Side-chain replacements in a minibinder against DNA distortion polypeptide 3

The target is DNA distortion polypeptide 3 from Gammaproteobacteria.

Target sequence: MKYLVKEFINEKYSKAVNILKDNLKEHYHVFYGVRLSEILFPTSEYGTDAFFKEFELINSVILPLVIFDFIDRKPIMVIGFEEVPGIDSLIDSGMEVVFLDGLSDLLLVEKLMPLFD

Starting binder: MNEEKKEQVARVIENLLRQAEKKLRKSKNVPRTAAIQKRKAERHLRSIAEERGFSEDFLDELAAELLEEIDAIKRYYSDHRGDGGGRRLR

In silico complex, binder last:
Amino acid sequence: MKYLVKEFINEKYSKAVNILKDNLKEHYHVFYGVRLSEILFPTSEYGTDAFFKEFELINSVILPLVIFDFIDRKPIMVIGFEEVPGIDSLIDSGMEVVFLDGLSDLLLVEKLMPLFD
Amino acid sequence: MNEEKKEQVARVIENLLRQAEKKLRKSKNVPRTAAIQKRKAERHLRSIAEERGFSEDFLDELAAELLEEIDAIKRYYSDHRGDGGGRRLR
């Protein structure tokens, strides 16, 4: 046996995905574990040292929850229960970043209300 | 259990009921929609309450009350099917 299946997501985040999935408007979708380089791209000129340094930085980061708008096909919000890695890059790009203390906050926080049915 | 936790759970329950009502208001199959909404609402209540450390007995009581309220909403929309919508719930 060459490979083992690992536990990808903890219980709290799995419950959070379920709550969001059941309450988000039809065109919003939540993903867990998206690499930051999947949603951000350096503005430095391709092929320069600056570009590769910036890309390696964002390619080393895995995000918790990301809400995508499937009409615009873009991410619109990153949500975490702990410090979100890469937060400076996310804010610089204009991304909304939400820190929540617990699962109840998913249904109570004002920033999420416009995204729910 | 302190008053802050009770207030947060009450607000969660209000949101769960509001969401169930929205689905039932738009439903073409009220009994099926109500069954789905009861399962979803109870699952979410239990997930949130387990994080807060509520006893199983208190959680069972909250869940029973939640499901009874969803059944009341179900009955309202069963009685008013075909009239274009219910505005009697606040």

All structures and outcomes here are computed predictions, and none has been confirmed by experiment.

Mutant 1. The K40R, I48N variant, altered in binder helix 2, is predicted to bind worse and is dropped. K40 forms a salt bridge with target D22, and I48 packs against target I19, L103 and S104. The mutant has no reliable pose. A polar amide plausibly suits that largely hydrophobic patch poorly, but the replacements are not tested separately.

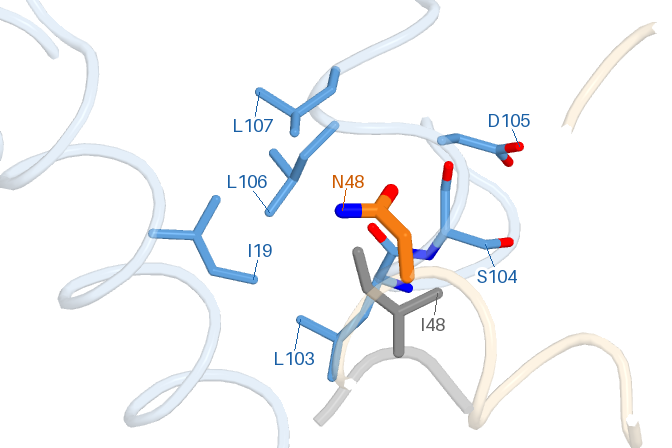
I48N near target I19, L103, S104 and L107, with the old side chain gray, the new one orange and target residues blue. Each close-up shows one of several predicted models, with close polar atoms joined by dashes; only those that persist from model to model count as bonds in the text.

Mutant 2. Computationally, the binder carrying R11Y in helix 1 compares unfavorably with the incumbent. R11 rests against target L108. The tyrosine mutant cannot be placed with confidence, so the contacts leave the loss unexplained.

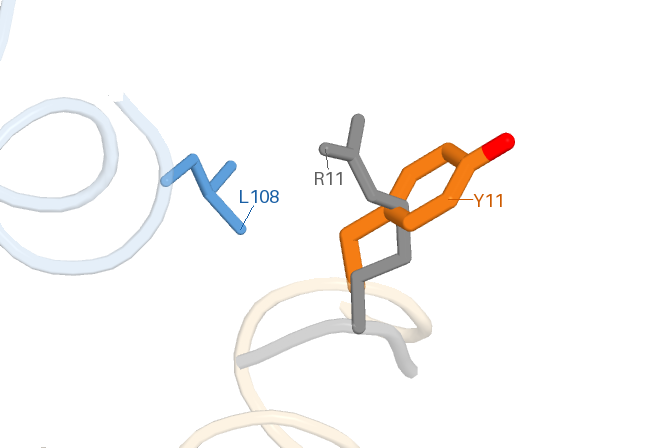
R11Y beside target L108.

Mutant 3. Q19T in helix 1, with K40E and I48S in helix 2, is expected to leave the binder less able to bind. Binder Q19 only grazes target N23, and no dependable pose emerges for the mutant. Glutamate at 40 could repel target D22, while serine at 48 offers little hydrophobic surface. Either could contribute.

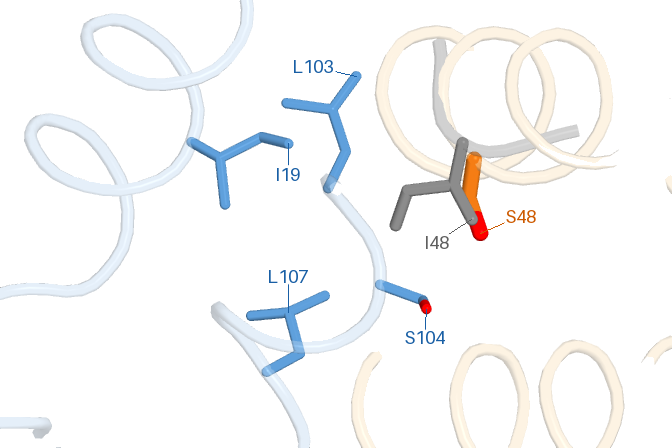
I48S near target I19, L103, S104 and L107, with the mutant laid onto the earlier pose.

Mutant 4. The E51P form, altered in helix 2, is modelled to grip less tightly. E51 makes a salt bridge with target K12, packs against G102 and L103, and hydrogen-bonds to the L103 backbone. The mutant's pose is uncertain, but proline removes the charge and probably distorts the helix.

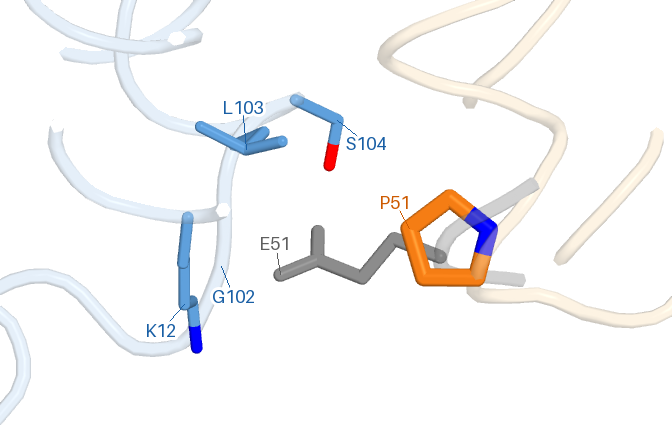
E51P near target K12, G102, L103 and S104.

Mutant 5. Predicted affinity after H44N in helix 2 stands far above the incumbent's. H44 packs against target I19 and D22 and hydrogen-bonds to D22. N44 keeps the I19 contact and the bond to D22, and also bonds to target N23. A compact amide that both donates and accepts hydrogen bonds seems to fit this polar spot better than a ring. This mutant becomes the incumbent.

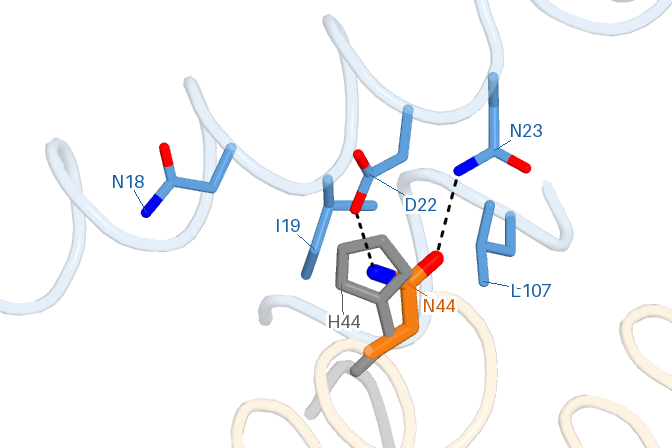
H44N near target I19, D22 and N23.

Mutant 6. Q8R in helix 1, with K40A and N44E in helix 2, is classed as strongly affinity-reducing in the prediction. In the incumbent, Q8 brushes target S104 and L108, while K40 touches target D22 and bonds to N23. The mutant finds no trustworthy pose. Removing a positive charge and adding a negative one beside D22 is a plausible cause.

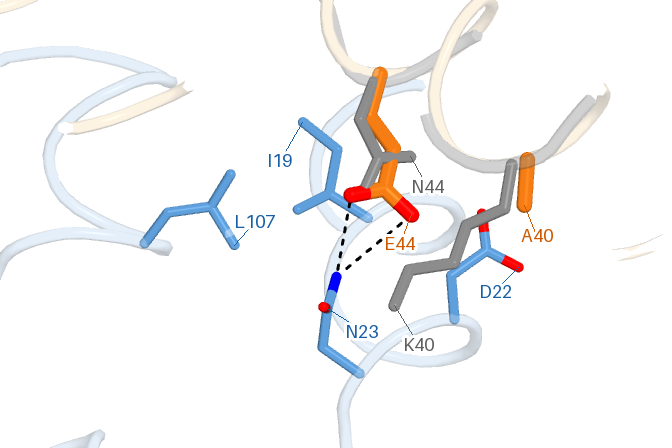
N44E and K40A near target I19, D22 and N23.

Mutant 7. The E50H, E51Q variant, altered in helix 2, is predicted to bind far worse and is discarded. H50 scarcely reaches target K15, with which E50 forms a salt bridge. Q51 still packs against target L103 and bonds to its backbone, but loses the K12 salt bridge and the G102 contact. The target lysines appear to favor acidic partners, though each replacement's share is unknown.

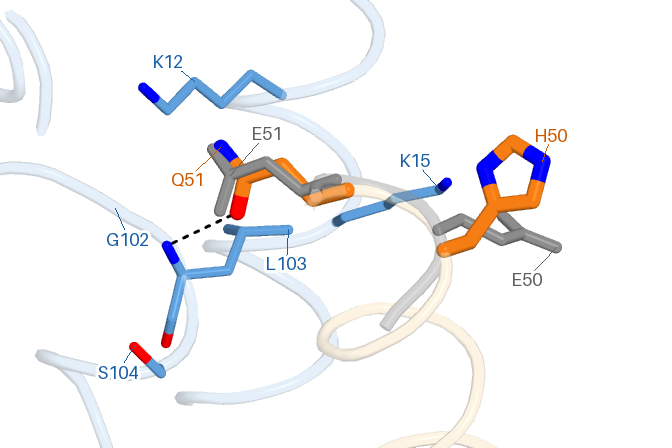
E51Q and E50H near target K12, K15 and L103.

Mutant 8. In the computation, the binder carrying S47D in helix 2 binds comparably to the incumbent, which stays. D47 packs against target K15 as serine does, and adds a salt bridge. Elsewhere, binder K40 gains a bond to the target D22 backbone, and binder Q19 loses its bond to target N23. These shifts may cancel, or K15 may be adequately paired with binder E50.

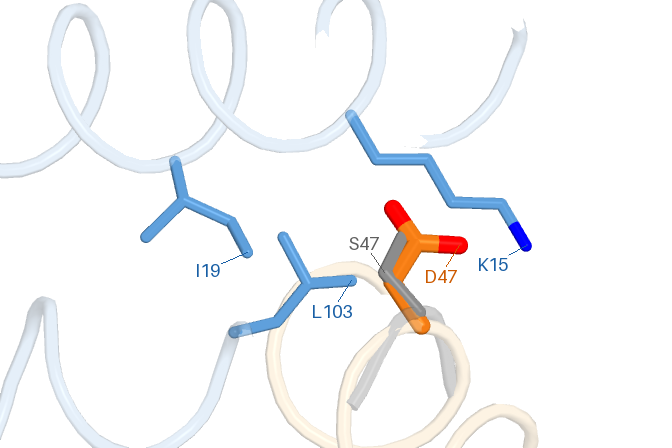
S47D near target K15, I19 and L103.

Mutant 9. L16A in helix 1 is expected to leave the binder much less able to bind. L16 packs against target L107, whereas alanine makes no steady contact. Binder V12 also loses target S104 and L108, and binder N15 loses its bond to the L107 backbone. New contacts from binder Q8 to L108 and binder R43 to target N18 do not compensate. Leucine's bulk appears to seat this stretch of helix.

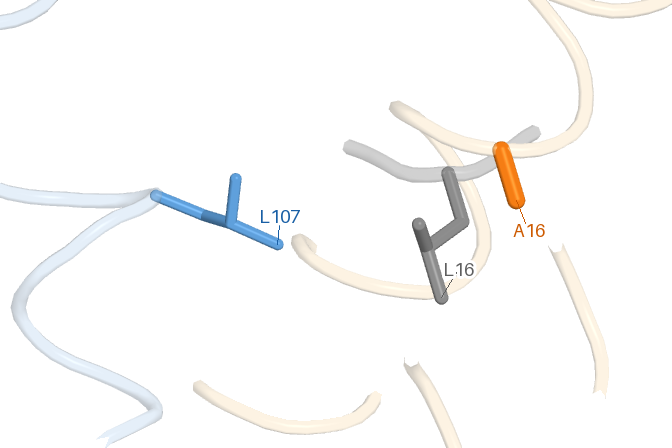
L16A beside target L107.

Mutant 10. The R11H form, altered in helix 1, is modelled to grip about as tightly, and the incumbent stays. Histidine packs against target L108 as arginine does, so a full positive charge seems unnecessary. Why this ring is tolerated while tyrosine fares worse on the starting design is unclear.

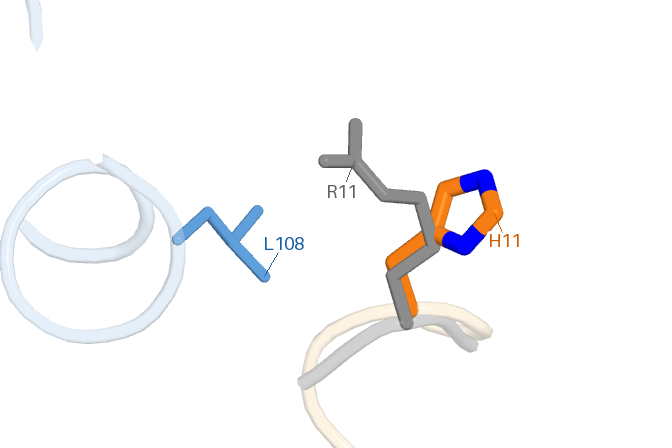
R11H beside target L108.

Mutant 11. Predicted affinity after K40Q in helix 2 stands about level with the incumbent's, so it is not kept. Q40 still touches target D22 but lacks the lysine's bond to N23. Binder R43 gains contact with target N18, while binder Q19 loses its bond to N23 and binder K23 its salt bridge with target D117. Position 40 apparently manages without a charge.

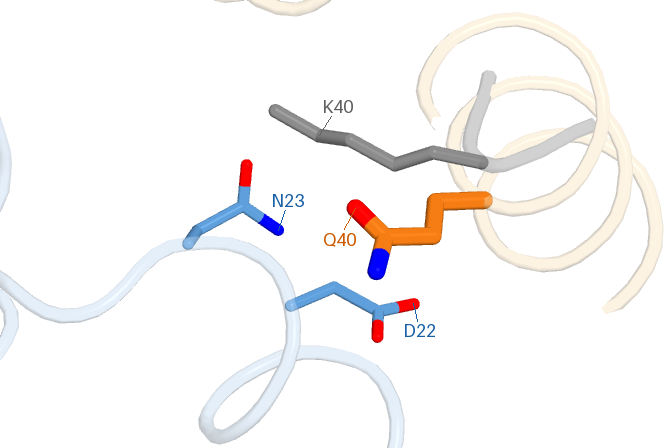
K40Q near target D22 and N23.

Mutant 12. L16F in helix 1, with I48Y in helix 2, falls in the strongly affinity-reducing class by prediction. Both original residues touch target L107, and I48 also covers I19, L103 and S104. The mutant cannot be docked reliably. Aromatic rings may overcrowd a patch suited to branched aliphatic side chains.

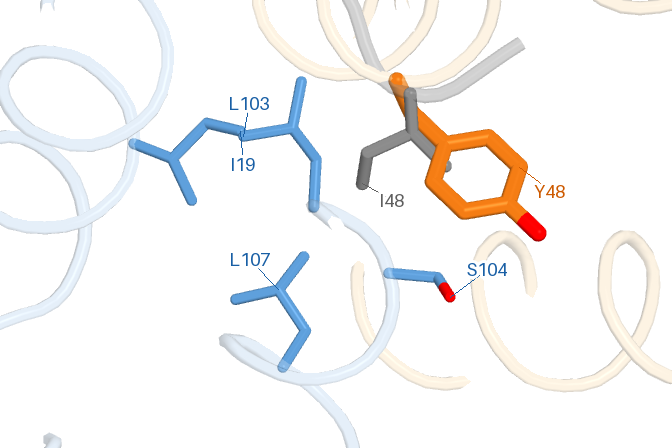
I48Y near target I19, L103, S104 and L107, with the mutant laid onto the earlier pose.

Mutant 13. The variant with Q8P and V12A in helix 1 and I48F in helix 2 is predicted to bind far worse and is dropped. Its placement is uncertain. Proline may disturb the helix, alanine may forfeit V12's packing against target S104 and L108, and phenylalanine may be too large for the I48 site. No single replacement can be blamed.

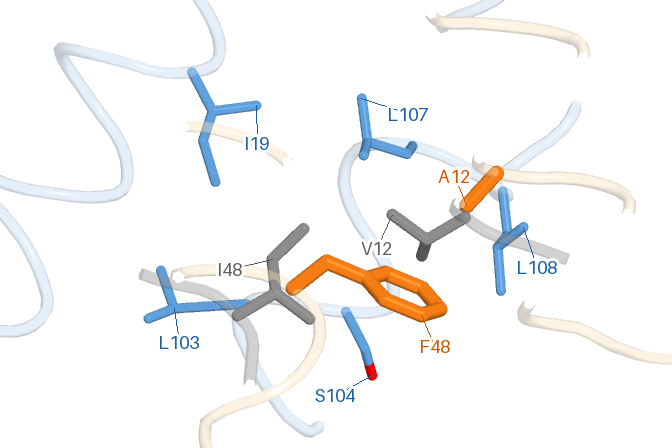
I48F and V12A near target I19, L103, S104, L107 and L108.

Mutant 14. Computationally, the binder carrying Q8F in helix 1 and N44Y in helix 2 compares very unfavorably with the incumbent. No convincing pose is found. Since Q8 contacts the target only lightly, the likelier cause is a bulky ring disrupting N44's bonds to target D22 and N23.

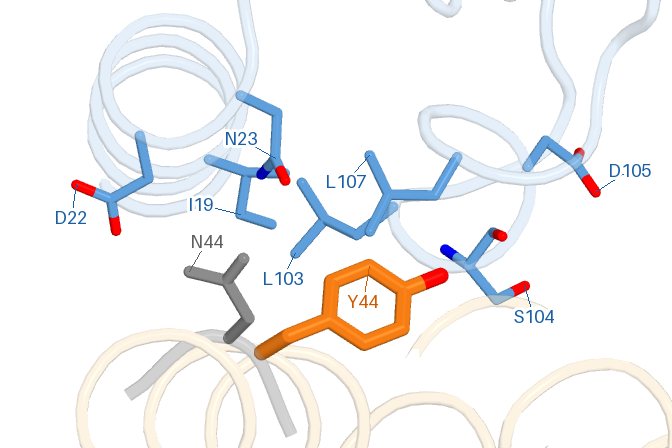
N44Y near target I19, D22, N23 and L107.

Mutant 15. K22R and K23R in helix 1, with S47D in helix 2, are expected to leave the binder better able to bind. R22 keeps the bond to the target D117 backbone and adds packing there. R23 keeps the D117 salt bridge and also bonds to the target D22 backbone. D47 touches target K15, this time without a salt bridge, and binder Q19 shifts its bond to the target N23 backbone. S47D alone is neutral, which points to the arginines and their broad hydrogen-bonding groups, though neither is isolated. All three replacements carry forward.

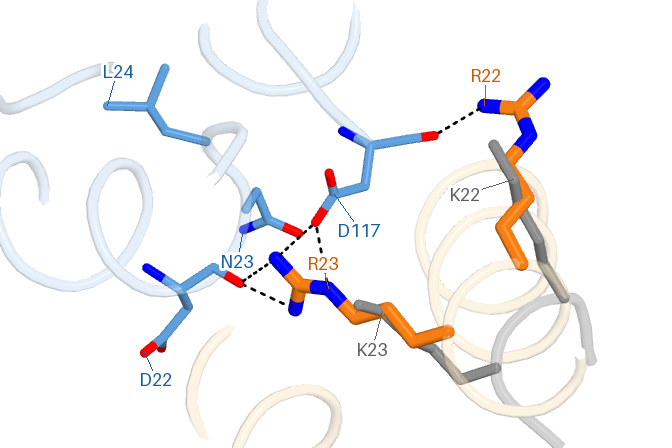
K23R and K22R near target D22, N23, L24 and D117.

Mutant 16. The form with M1P at the binder's N-terminus and Q19V in helix 1 is modelled to grip more tightly. Position 1 makes no steady contact either way. V19 gives up glutamine's bond to the target N23 backbone but packs against N23 and D117. Binder R23 now also packs against N23 and bonds to its backbone. The smaller valine may make room for it, although a contribution from M1P cannot be excluded. This mutant becomes the incumbent.

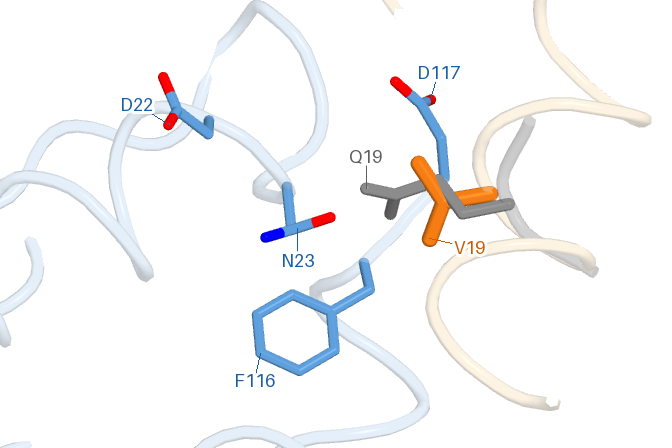
Q19V near target D22, N23, F116 and D117.

Mutant 17. Predicted affinity after R23Y in helix 1, with N44Y and R52N in helix 2, stands far below the incumbent's. Y23 bonds to target D22 but loses arginine's D117 salt bridge and its backbone bonds to target D22, N23 and L24. Y44 retains target I19 and D22 but loses the N23 bond. N52 hardly reaches target S104, to which R52 hydrogen-bonds. Helix 1 also seems to shift: V12 loses target S104 and L108, and N15 trades its bond to the L107 backbone for one to N23. The cost cannot be divided among the replacements.

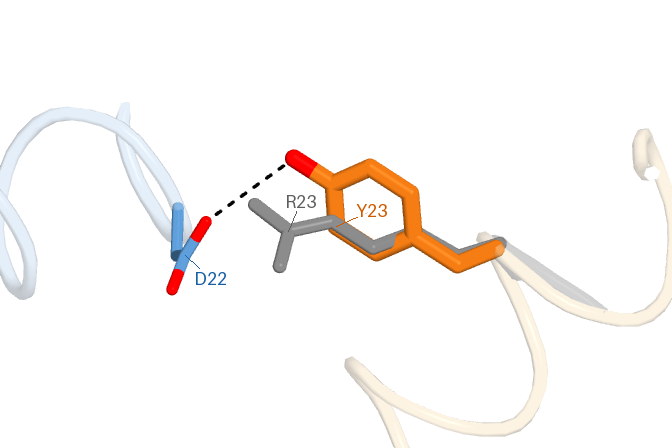
R23Y beside target D22, with the old binder laid onto the new pose.

Mutant 18. R22Q in helix 1 is classed as affinity-neutral in the prediction, and the incumbent stays. Q22 still packs against target D117 but loses the backbone bond, suggesting that this bond and the charge matter little here.

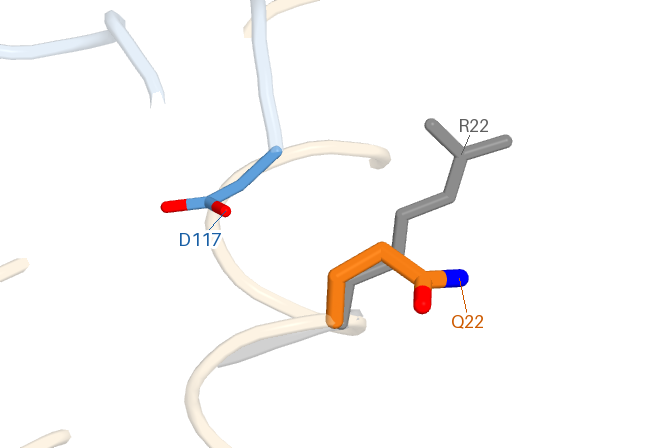
R22Q beside target D117.

Mutant 19. The variant with L24I in binder helix 1 and E56Q in helix 3 is predicted to bring neither gain nor loss, and is not kept. Neither position steadily contacts the target before or after. Binder V19 loses its packing against target N23 at no evident cost.

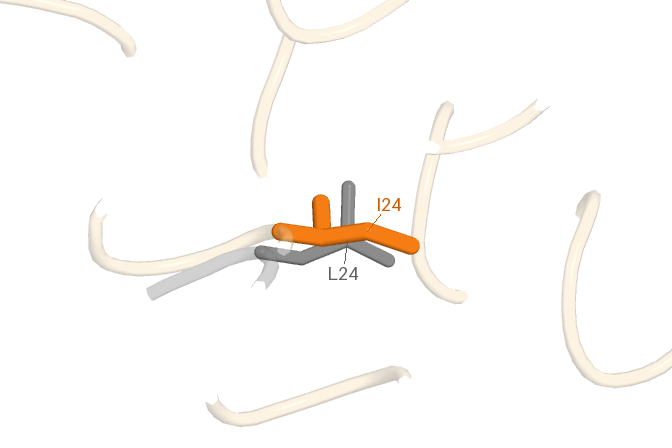
L24I, with no target residue close enough to draw.

The best design is mutant 16, which carries M1P, Q19V, K22R, K23R, H44N and S47D. It has a confidently modelled interface and is predicted to bind far better than the starting binder.

Final binder: PNEEKKEQVARVIENLLRVAERRLRKSKNVPRTAAIQKRKAERNLRDIAEERGFSEDFLDELAAELLEEIDAIKRYYSDHRGDGGGRRLR

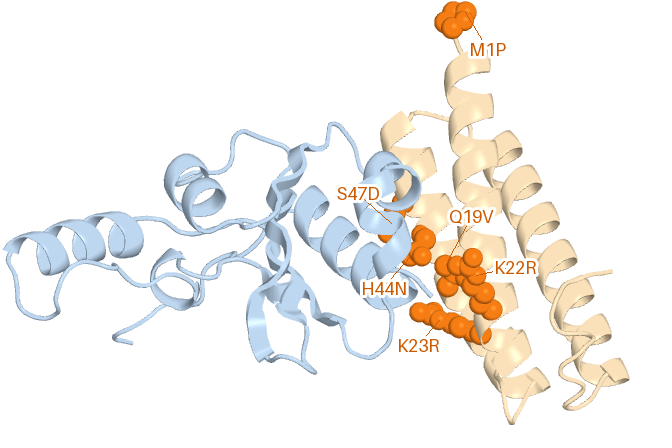
The final complex, with the target pale blue, the binder pale orange and side chains that differ from the start as orange spheres.

The predictions favor branched aliphatic side chains at binder positions 12, 16 and 48, covering target I19, L103, S104, L107 and L108. The evidence is clearest for L16, since V12 and I48 change only in combinations.

Around that patch, they favor asparagine at 44, bonding to target D22 and N23, and glutamates at 50 and 51, facing target K15 and K12. Arginine at 23, with valine nearby at 19, appears well suited to target D117 and the backbone from D22 to L24. Binder N15, R43 and R52 supply further polar contacts, though none is tested alone. Binder positions 11, 22, 40 and 47 tolerate at least some polar alternatives, and an added salt bridge need not improve predicted binding.

The predictions disfavor alanine at 16, tyrosine at 11 and proline at 51. On the less direct evidence of combined replacements, they also argue against polar or aromatic residues at 48, tyrosine at 44, acidic residues facing target D22, and removal of the acidic pair at 50 and 51.